# A two-helix minibinder on an E2 ubiquitin-conjugating enzyme: side-chain changes across the interface

Target, N-terminal E2 ubiquitin-conjugating enzyme (eukaryotic; possibly one domain of a longer protein): MSNTMEKRLQKELMKLVSEPPAGVTFDSESADSKLTLWKVKVVGAKDTLYDGESFILQFKFTPKYPFESPQVIFIGPNIPVHPHIYSNGHICLSILTDDWSPALSVQAVCLSIVSMLSSCKKKVRPPDNVVYVSTCSKNPKKTNWYYHDDSQS

Starting minibinder, 77 residues: QEKLLKLFEAFFKELKIAAKKSNELFRSFKNASKDNDDDDDDDDSSDDALDLIFDIYFDEFDKFVSTFQKKLREALQ

Predicted complex (target, then binder):
Amino acid sequence: MSNTMEKRLQKELMKLVSEPPAGVTFDSESADSKLTLWKVKVVGAKDTLYDGESFILQFKFTPKYPFESPQVIFIGPNIPVHPHIYSNGHICLSILTDDWSPALSVQAVCLSIVSMLSSCKKKVRPPDNVVYVSTCSKNPKKTNWYYHDDSQS
Amino acid sequence: QEKLLKLFEAFFKELKIAAKKSNELFRSFKNASKDNDDDDDDDDSSDDALDLIFDIYFDEFDKFVSTFQKKLREALQ
């Protein structure tokens, strides 16, 4: 049986490496032979609140990908301070959960996250950060998100 | 600069709209083929059709992303 996940990840890897979004770099030394765990370096864009900052984004895929969203979290010592990013690296972004589409890609998700960071006007944690981090599932896909629709743009 | 922030905000809004529309189409296709019973008639052709449909949607999203990346690269020059 051809594996839809493997075909898709190979196509996406080629695209991410050949046409990376600005500030996004696939970490080829982090990839193992299974391609089910990806690490991506994200550099804050110039003239944003994250200018000069560098973050590590981890993608974890299940065998049902792309029909299930990947688990996407920030890891490492630098977790961006953002109203939609929890201090444990979990990301409140609807396309990673309820609005996921099999047509989306790692490249599109990376660009969406860079856009979310770049549009940030105030570096604060989500208001429920302490409670969320102490009570949440380790898998953010199983969390009932409060999508804080900040009308501030 | 603030011009770049507006560009990123616009992309974020457009991406969410496109993903939502694509997901609605996916659910519509799923409903049209609801009751995925294990009748052993022509199931192999339906798997090929599903793959083809999502390759088409993936390519549409890829074009959208590539267009935005080009605009972003030009704005950063």
């Amino acid at each position: 049986m051809s594996n839809t996940m493997e075909k898709r990840l190979q196509k996406e890897l080629m695209k991410l490496v050949s046409e990376p979004p600005a500030g996004v770099t696939f970490d080829s030394e982090s990839a193992d032979s299974k391609l089910t765990l990806w690490k991506v370096k994200v550099v804050g864009a110039k003239d944003t609140l994250y200018d000069g900052e560098s973050f590590i984004l981890q993608f974890k895929f299940t065998p049902k990908y792309p029909f299930e969203s990947p688990q996407v979290i920030f890891i490492g010592p630098n977790i961006p301070v953002h109203p939609h990013i929890y201090s444990n690296g979990h990301i409140c972004l609807s396309i990673l959960t309820d609005d996921w589409s099999p047509a989306l890609s790692v490249q599109a998700v990376c660009l969406s996250i860079v856009s979310m960071l770049s549009s940030c006007k105030k570096k604060v944690r989500p208001p429920d950060n302490v409670v969320y981090v102490s009570t949440c599932s380790k898998n953010p896909k199983k969390t009932n998100w409060y999508y804080h629709d900040d009308s501030q743009s | 600069q603030e011009k770049l922030l507006k560009l990123f905000e616009a992309f974020f809004k457009e991406l969410k709209i496109a993903a939502k529309k694509s997901n609605e189409l996916f659910r519509s296709f799923k409903n049209a083929s609801k009751d995925n019973d294990d009748d052993d008639d022509d199931d192999d052709s339906s798997d090929d059709a599903l793959d083809l449909i999502f390759d088409i949607y993936f390519d549409e999203f890829d074009k959208f992303v590539s267009t935005f990346q080009k605009k972003l690269r030009e704005a950063l020059q």

## The site and the two helices

E2 enzymes carry activated ubiquitin and help pass it on to substrates. The binder lays two helices over a surface built from target helices and the loops between them. No binding was measured: the structures and the effects of mutations described here are all computed by a prediction model.

In the starting model, binder helix 1 places Phe8 against the target's Ser115 and Ser118, Phe11 against Leu111, Phe12 against Leu93 and Leu15 against Leu104. Further along, Ser22 hydrogen-bonds to the target's Ser101, and Phe26 reaches Phe67 and Pro102.

Helix 2 returns in the opposite direction. Its Phe54 shares the Phe67 and Pro102 patch, while Phe58 covers the target's Arg8, Lys11 and Glu12. Asp59 and Asp62 form salt bridges with Lys11 and Lys15. Phe61 packs against Ala103 and Leu104, Val65 against Gln107 and Ala108, Phe68 against Leu111, and Gln69 against Pro21 and Leu111.

Each design below is compared with the template, meaning the best design so far.

## Around Leu111 and Gln107

Val65→Thr + Gln69→Ile + Glu74→Lys leaves predicted affinity about level with the template, which is kept. Thr65 holds on to the target's Gln107 but gives up Ala108, whereas Ile69 keeps Pro21 and Leu111 and adds Glu19 and Gln107. Position 74 has no steady target contact with either side chain. Gains and losses may offset one another, but the three mutations cannot be separated here.

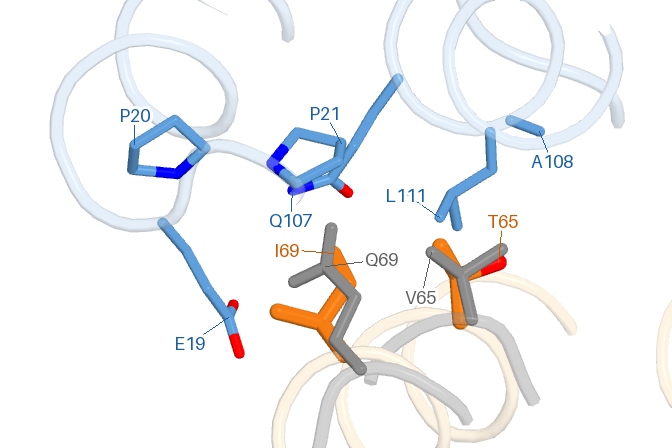
Close-up of Val65→Thr and Gln69→Ile, with old side chains gray, new ones orange and target residues blue, including Pro21, Gln107, Ala108 and Leu111. These views use one predicted model apiece and draw its polar contacts as dashes; the text follows the consensus of the predictions, so the two can differ.

Phe11→Tyr + Ala19→Val + Val65→Thr also comes out level with the template in silico, so the template stays. Before the change, the binder's Phe11 packs against the target's Leu111, Ala19 lies loosely near Asp99, Ser101 and Leu104, and Val65 touches Gln107 and Ala108. The model does not place the three new side chains reliably, so their contacts cannot explain the result.

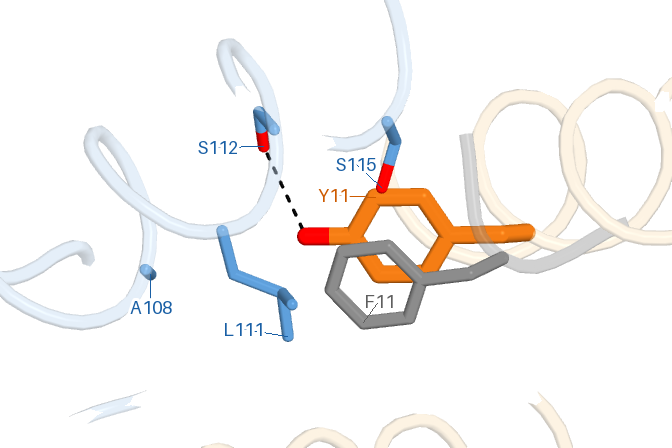
Close-up of Phe11→Tyr beside the target's Ala108, Leu111, Ser112 and Ser115.

Arg73→Lys, near the end of helix 2, brings no clear change in predicted affinity, and the template is retained. Neither side chain makes a steady contact with the target, and both are positively charged, which plausibly accounts for the small effect. Contacts shift slightly elsewhere: the binder's Gln69 gains a hydrogen bond to the target's Gln107, while Phe61 loses Ala103.

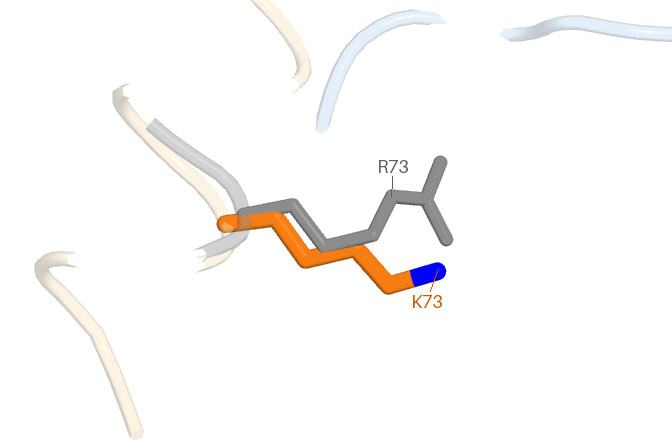
Close-up of Arg73→Lys, with no target residue close enough to be drawn.

## Asp99 and Lys11, two charged spots

Lys16→Leu + Lys20→Arg + Asp35→Lys outperforms the template in silico and replaces it. Lys16 only grazes the target's Ser94, and Lys20 has no steady partner. In the new model Leu16 packs against the target's Asp99, and Arg20 both packs on that residue and forms a salt bridge with it. The added charge pairing is a likely contributor, though the three mutations arrive together and Lys35 touches nothing on the target.

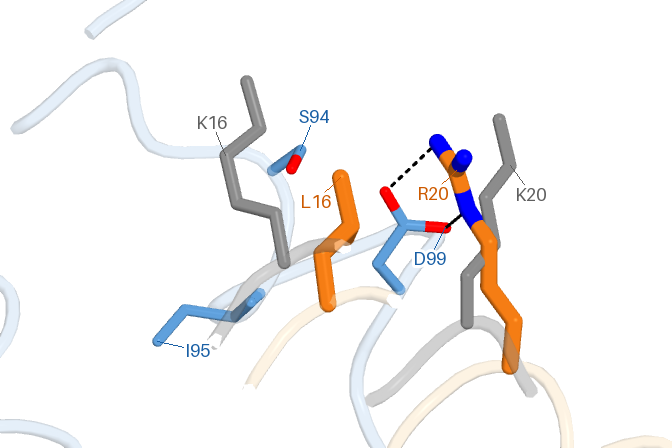
Close-up of Lys16→Leu and Lys20→Arg near the target's Ser94, Ile95 and Asp99.

Asp59→Gly + Val65→Thr is predicted to bind more weakly, and the template stands. Asp59 pairs with the target's Lys11, and Gly59, having no side chain, leaves that positive charge unanswered. Thr65 moves from the target's Gln107 to Ala108 and Leu111. The lost salt bridge is a reasonable suspect, but this design does not isolate it from the change at position 65.

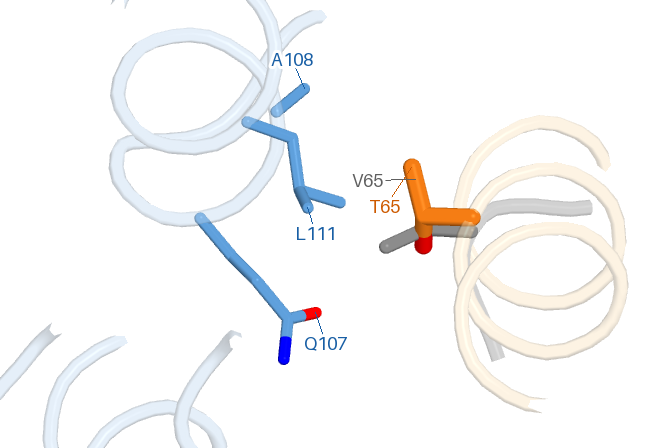
Close-up of Val65→Thr near the target's Gln107, Ala108 and Leu111.

## From Ser115 to Phe67

Phe8→Pro, near the start of helix 1, underperforms the template in silico and is not carried forward. In the template, Phe8 packs on the target's Val114, Ser115 and Ser118, and its backbone hydrogen-bonds to Ser115. Pro8 has no reliable modelled position. Proline lacks the aromatic ring and generally suits the inside of a helix poorly, so a loss of packing here is plausible.

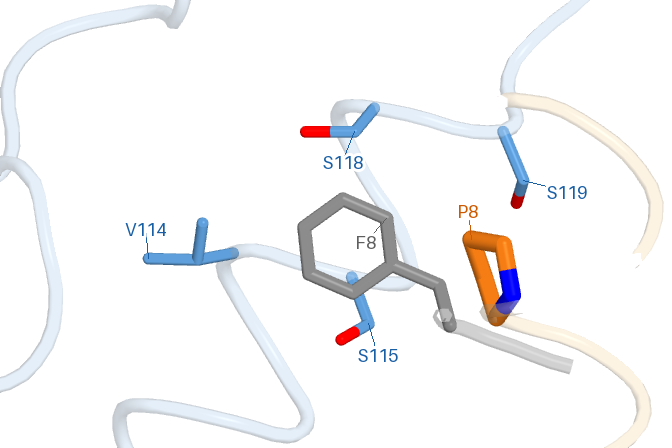
Close-up of Phe8→Pro beside the target's Val114, Ser115, Ser118 and Ser119.

Tyr57→Leu, on helix 2, is predicted to bind better than the template and becomes the new one. Both the old tyrosine and the new leucine make only marginal contact with the target's Ala103. The interface contacts therefore do not explain the gain.

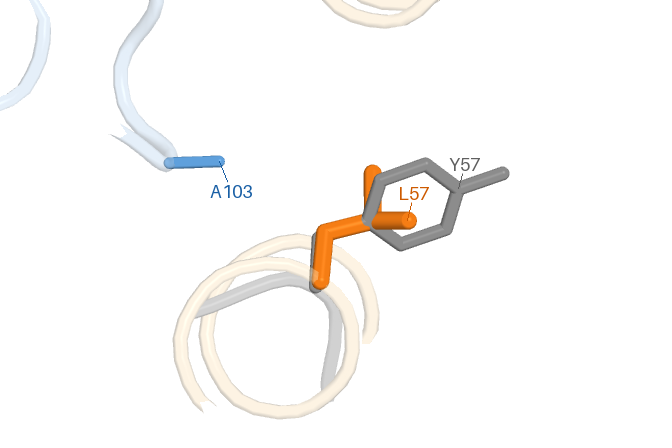
Close-up of Tyr57→Leu near the target's Ala103.

Phe54→Val raises predicted affinity, and this design becomes the template. Phe54 packs on the target's Phe67, Pro102 and Ala103; the smaller Val54 keeps the first two and drops Ala103. Two other binder contacts also disappear, Phe12 with Ser112 and Phe26 with Phe67. Counting contacts would suggest the opposite outcome, so the reason remains open.

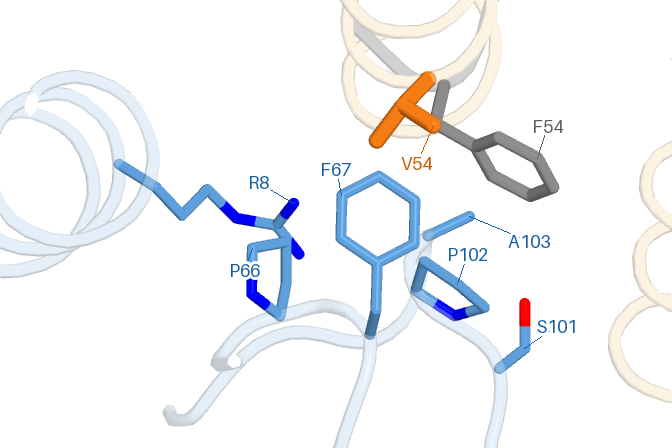
Close-up of Phe54→Val near the target's Phe67, Pro102 and Ala103.

Gln69→Ile, now on its own, is predicted to bind more tightly and is carried forward as the template. Gln69 and Ile69 both pack against the target's Pro21 and Leu111. A nonpolar side chain probably suits these nonpolar neighbors better than a polar amide does. Around it, the Phe8 backbone hydrogen bond to Ser115 reappears, while the binder's Asp51 loses its bond to the target's Thr4.

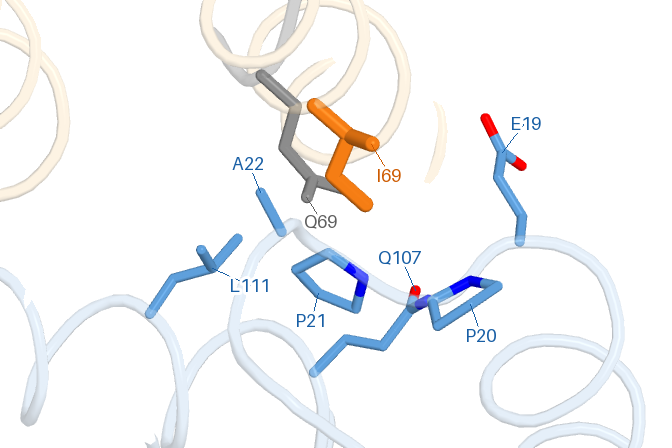
Close-up of Gln69→Ile beside the target's Pro21, Gln107 and Leu111.

## Ser115, Leu104 and Pro102

With Phe8→Met, predicted affinity falls by a large margin, and the template is unchanged. Met8 still packs on the target's Ser115 and Ser118, but it loses Val114 along with the backbone hydrogen bond to Ser115. Methionine is flexible and has no aromatic ring, so it may fill this spot less well.

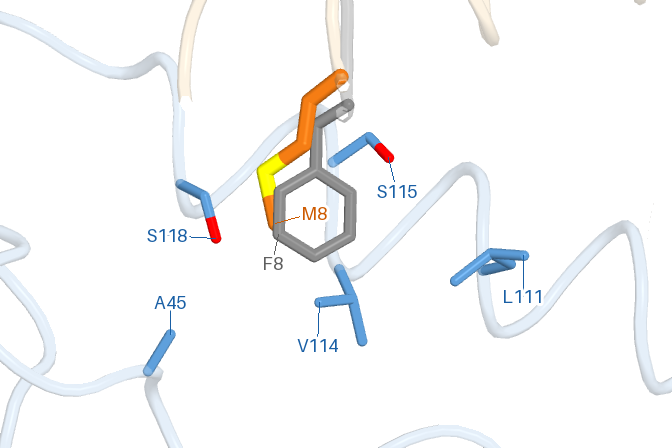
Close-up of Phe8→Met near the target's Val114, Ser115 and Ser118.

Phe61→Gln, in the middle of helix 2, performs on a par with the template in silico, so the template stays. Phe61 packs against the target's Ala103 and Leu104. Gln61 keeps both contacts, and its side chain adds a hydrogen bond to the backbone of Leu104. That new bond may compensate for the lost aromatic surface.

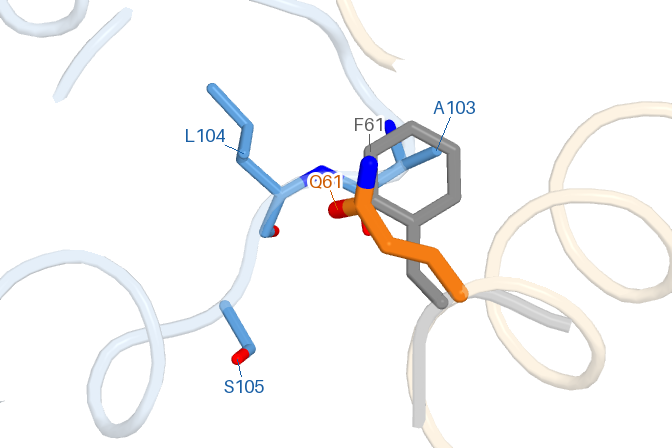
Close-up of Phe61→Gln beside the target's Ala103, Leu104 and Ser105.

Gln1→Ser + Phe26→Ile is predicted to bind better, and it takes over as the template. Gln1 sits loosely near the target's Asp47, whereas the backbone of Ser1 hydrogen-bonds to it. Phe26 and Ile26 both pack on the target's Pro102, so that contact survives with a smaller side chain. The new bond at position 1 may help, but the two mutations are not tested apart.

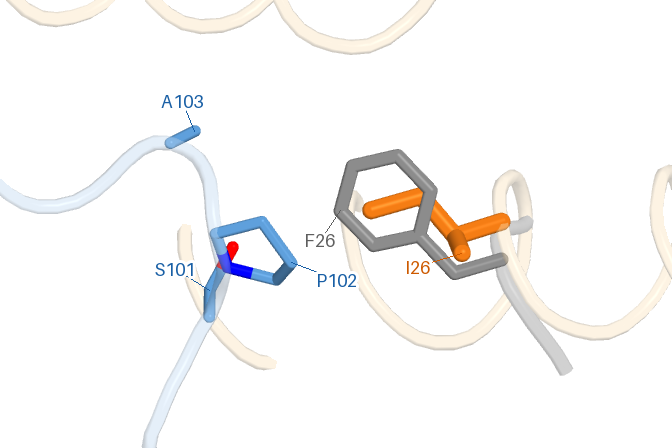
Close-up of Phe26→Ile near the target's Ser101, Pro102 and Ala103.

## Ser101, Arg8 and the Ser115 end

Phe8→Met + Ser22→Ala underperforms the template in silico and is set aside. Met8 keeps its packing and backbone hydrogen bond on the target's Ser115 but loses Val114. Ala22 cannot make the side-chain hydrogen bond that Ser22 forms with the target's Ser101, although the neighboring Asn23 gains one there. Either mutation could contribute to the predicted loss.

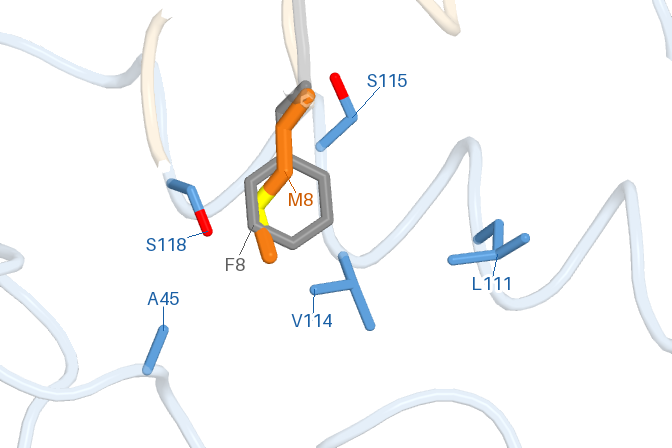
Close-up of Phe8→Met near the target's Val114, Ser115 and Ser118.

Phe8→Tyr + Val54→Asp + Phe58→Tyr is predicted to bind worse than the template, which remains in place. Tyr8 retains every contact of Phe8. Asp54 gains a salt bridge with the target's Arg8 and still touches Phe67, but it loses Pro102. Tyr58 stays on Arg8, Lys11 and Glu12 while losing Ala103 and Ser105. Reduced packing on the target's loop is a possible cause, with no single mutation identified.

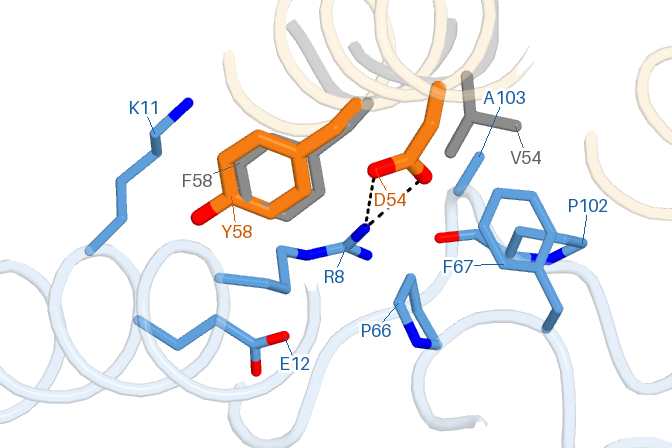
Close-up of Val54→Asp and Phe58→Tyr near the target's Arg8, Lys11, Phe67 and Pro102.

Asp48→Lys + Arg73→Lys gives a predicted affinity close to the template's, and the template is kept. Position 48 has no steady target contact before or after, and position 73 only grazes the target's Pro20 in both forms. With so little contact at either site, a small effect is unsurprising.

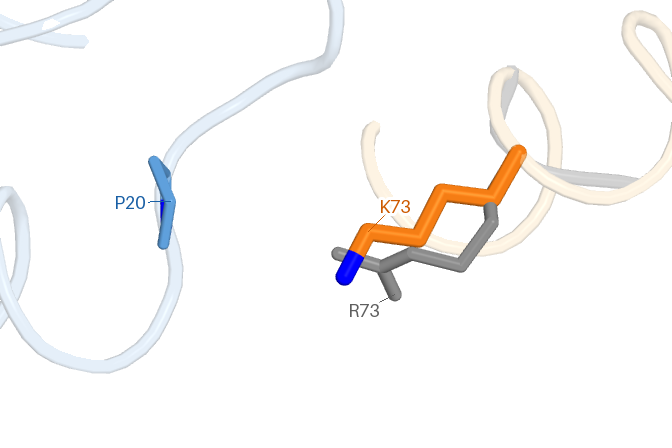
Close-up of Arg73→Lys near the target's Pro20.

Phe8→Met, alone on the current template, is predicted to bind more weakly, so the template holds. Phe8 packs on the target's Val114 and Ser115 and makes a backbone hydrogen bond to Ser115. Met8 packs on Ser115 and Ser118 instead, losing Val114 and that bond. Again, the missing aromatic ring is a plausible reason.

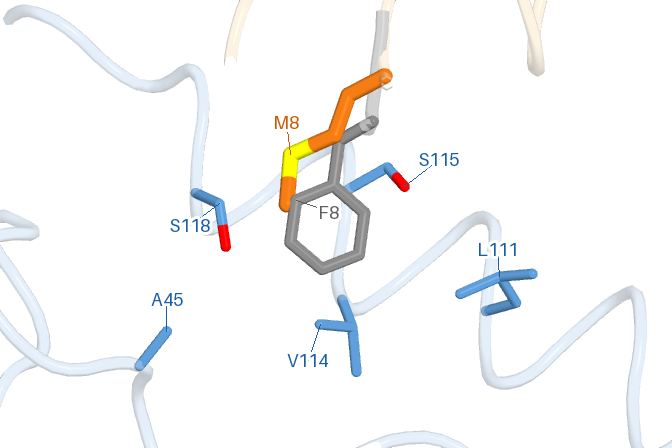
Close-up of Phe8→Met beside the target's Val114, Ser115 and Ser118.

## The best design and what this surface wants

The best design is the one that introduces Ser1 and Ile26, and it also carries Leu16, Arg20, Lys35, Val54, Leu57 and Ile69. It is predicted to bind far better than the starting minibinder.

Final minibinder: SEKLLKLFEAFFKELLIAARKSNELIRSFKNASKKNDDDDDDDDSSDDALDLIVDILFDEFDKFVSTFIKKLREALQ

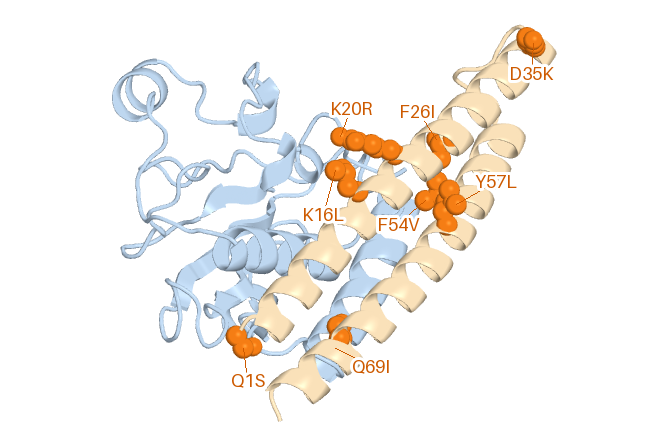
The whole final complex, with the target pale blue, the binder pale orange and the side chains that differ from the start shown as orange spheres.

The predictions favor a phenylalanine at binder position 8, against the target's Val114 and Ser115. Methionine and proline each do worse there alone; tyrosine appears only in a weaker combination, so its own effect is unknown.

Near the target's Pro21 and Leu111, position 69 favors a nonpolar isoleucine over glutamine. Facing Phe67 and Pro102, position 54 favors a compact valine over phenylalanine, and aspartate is best avoided, though it was tried only in company. Position 57 favors leucine over tyrosine for reasons the contacts do not show. Isoleucine at 26 and serine at 1 are favored as a pair.

Charge should complement the target. Arginine at position 20 suits Asp99, with leucine at 16 beside it, although the credit is shared with Lys35. An aspartate at 59 suits Lys11, and removing it is a risk, even if its loss was modelled only alongside another mutation. Keeping Ser22 near Ser101 is similarly prudent rather than proven.

Elsewhere the surface looks tolerant. Glutamine can replace Phe61 with little predicted cost, and lysine can replace Arg73, where contact is slight. Such positions offer less leverage than the Ser115 end, the Pro21 and Leu111 patch, or the loop around Phe67 and Pro102.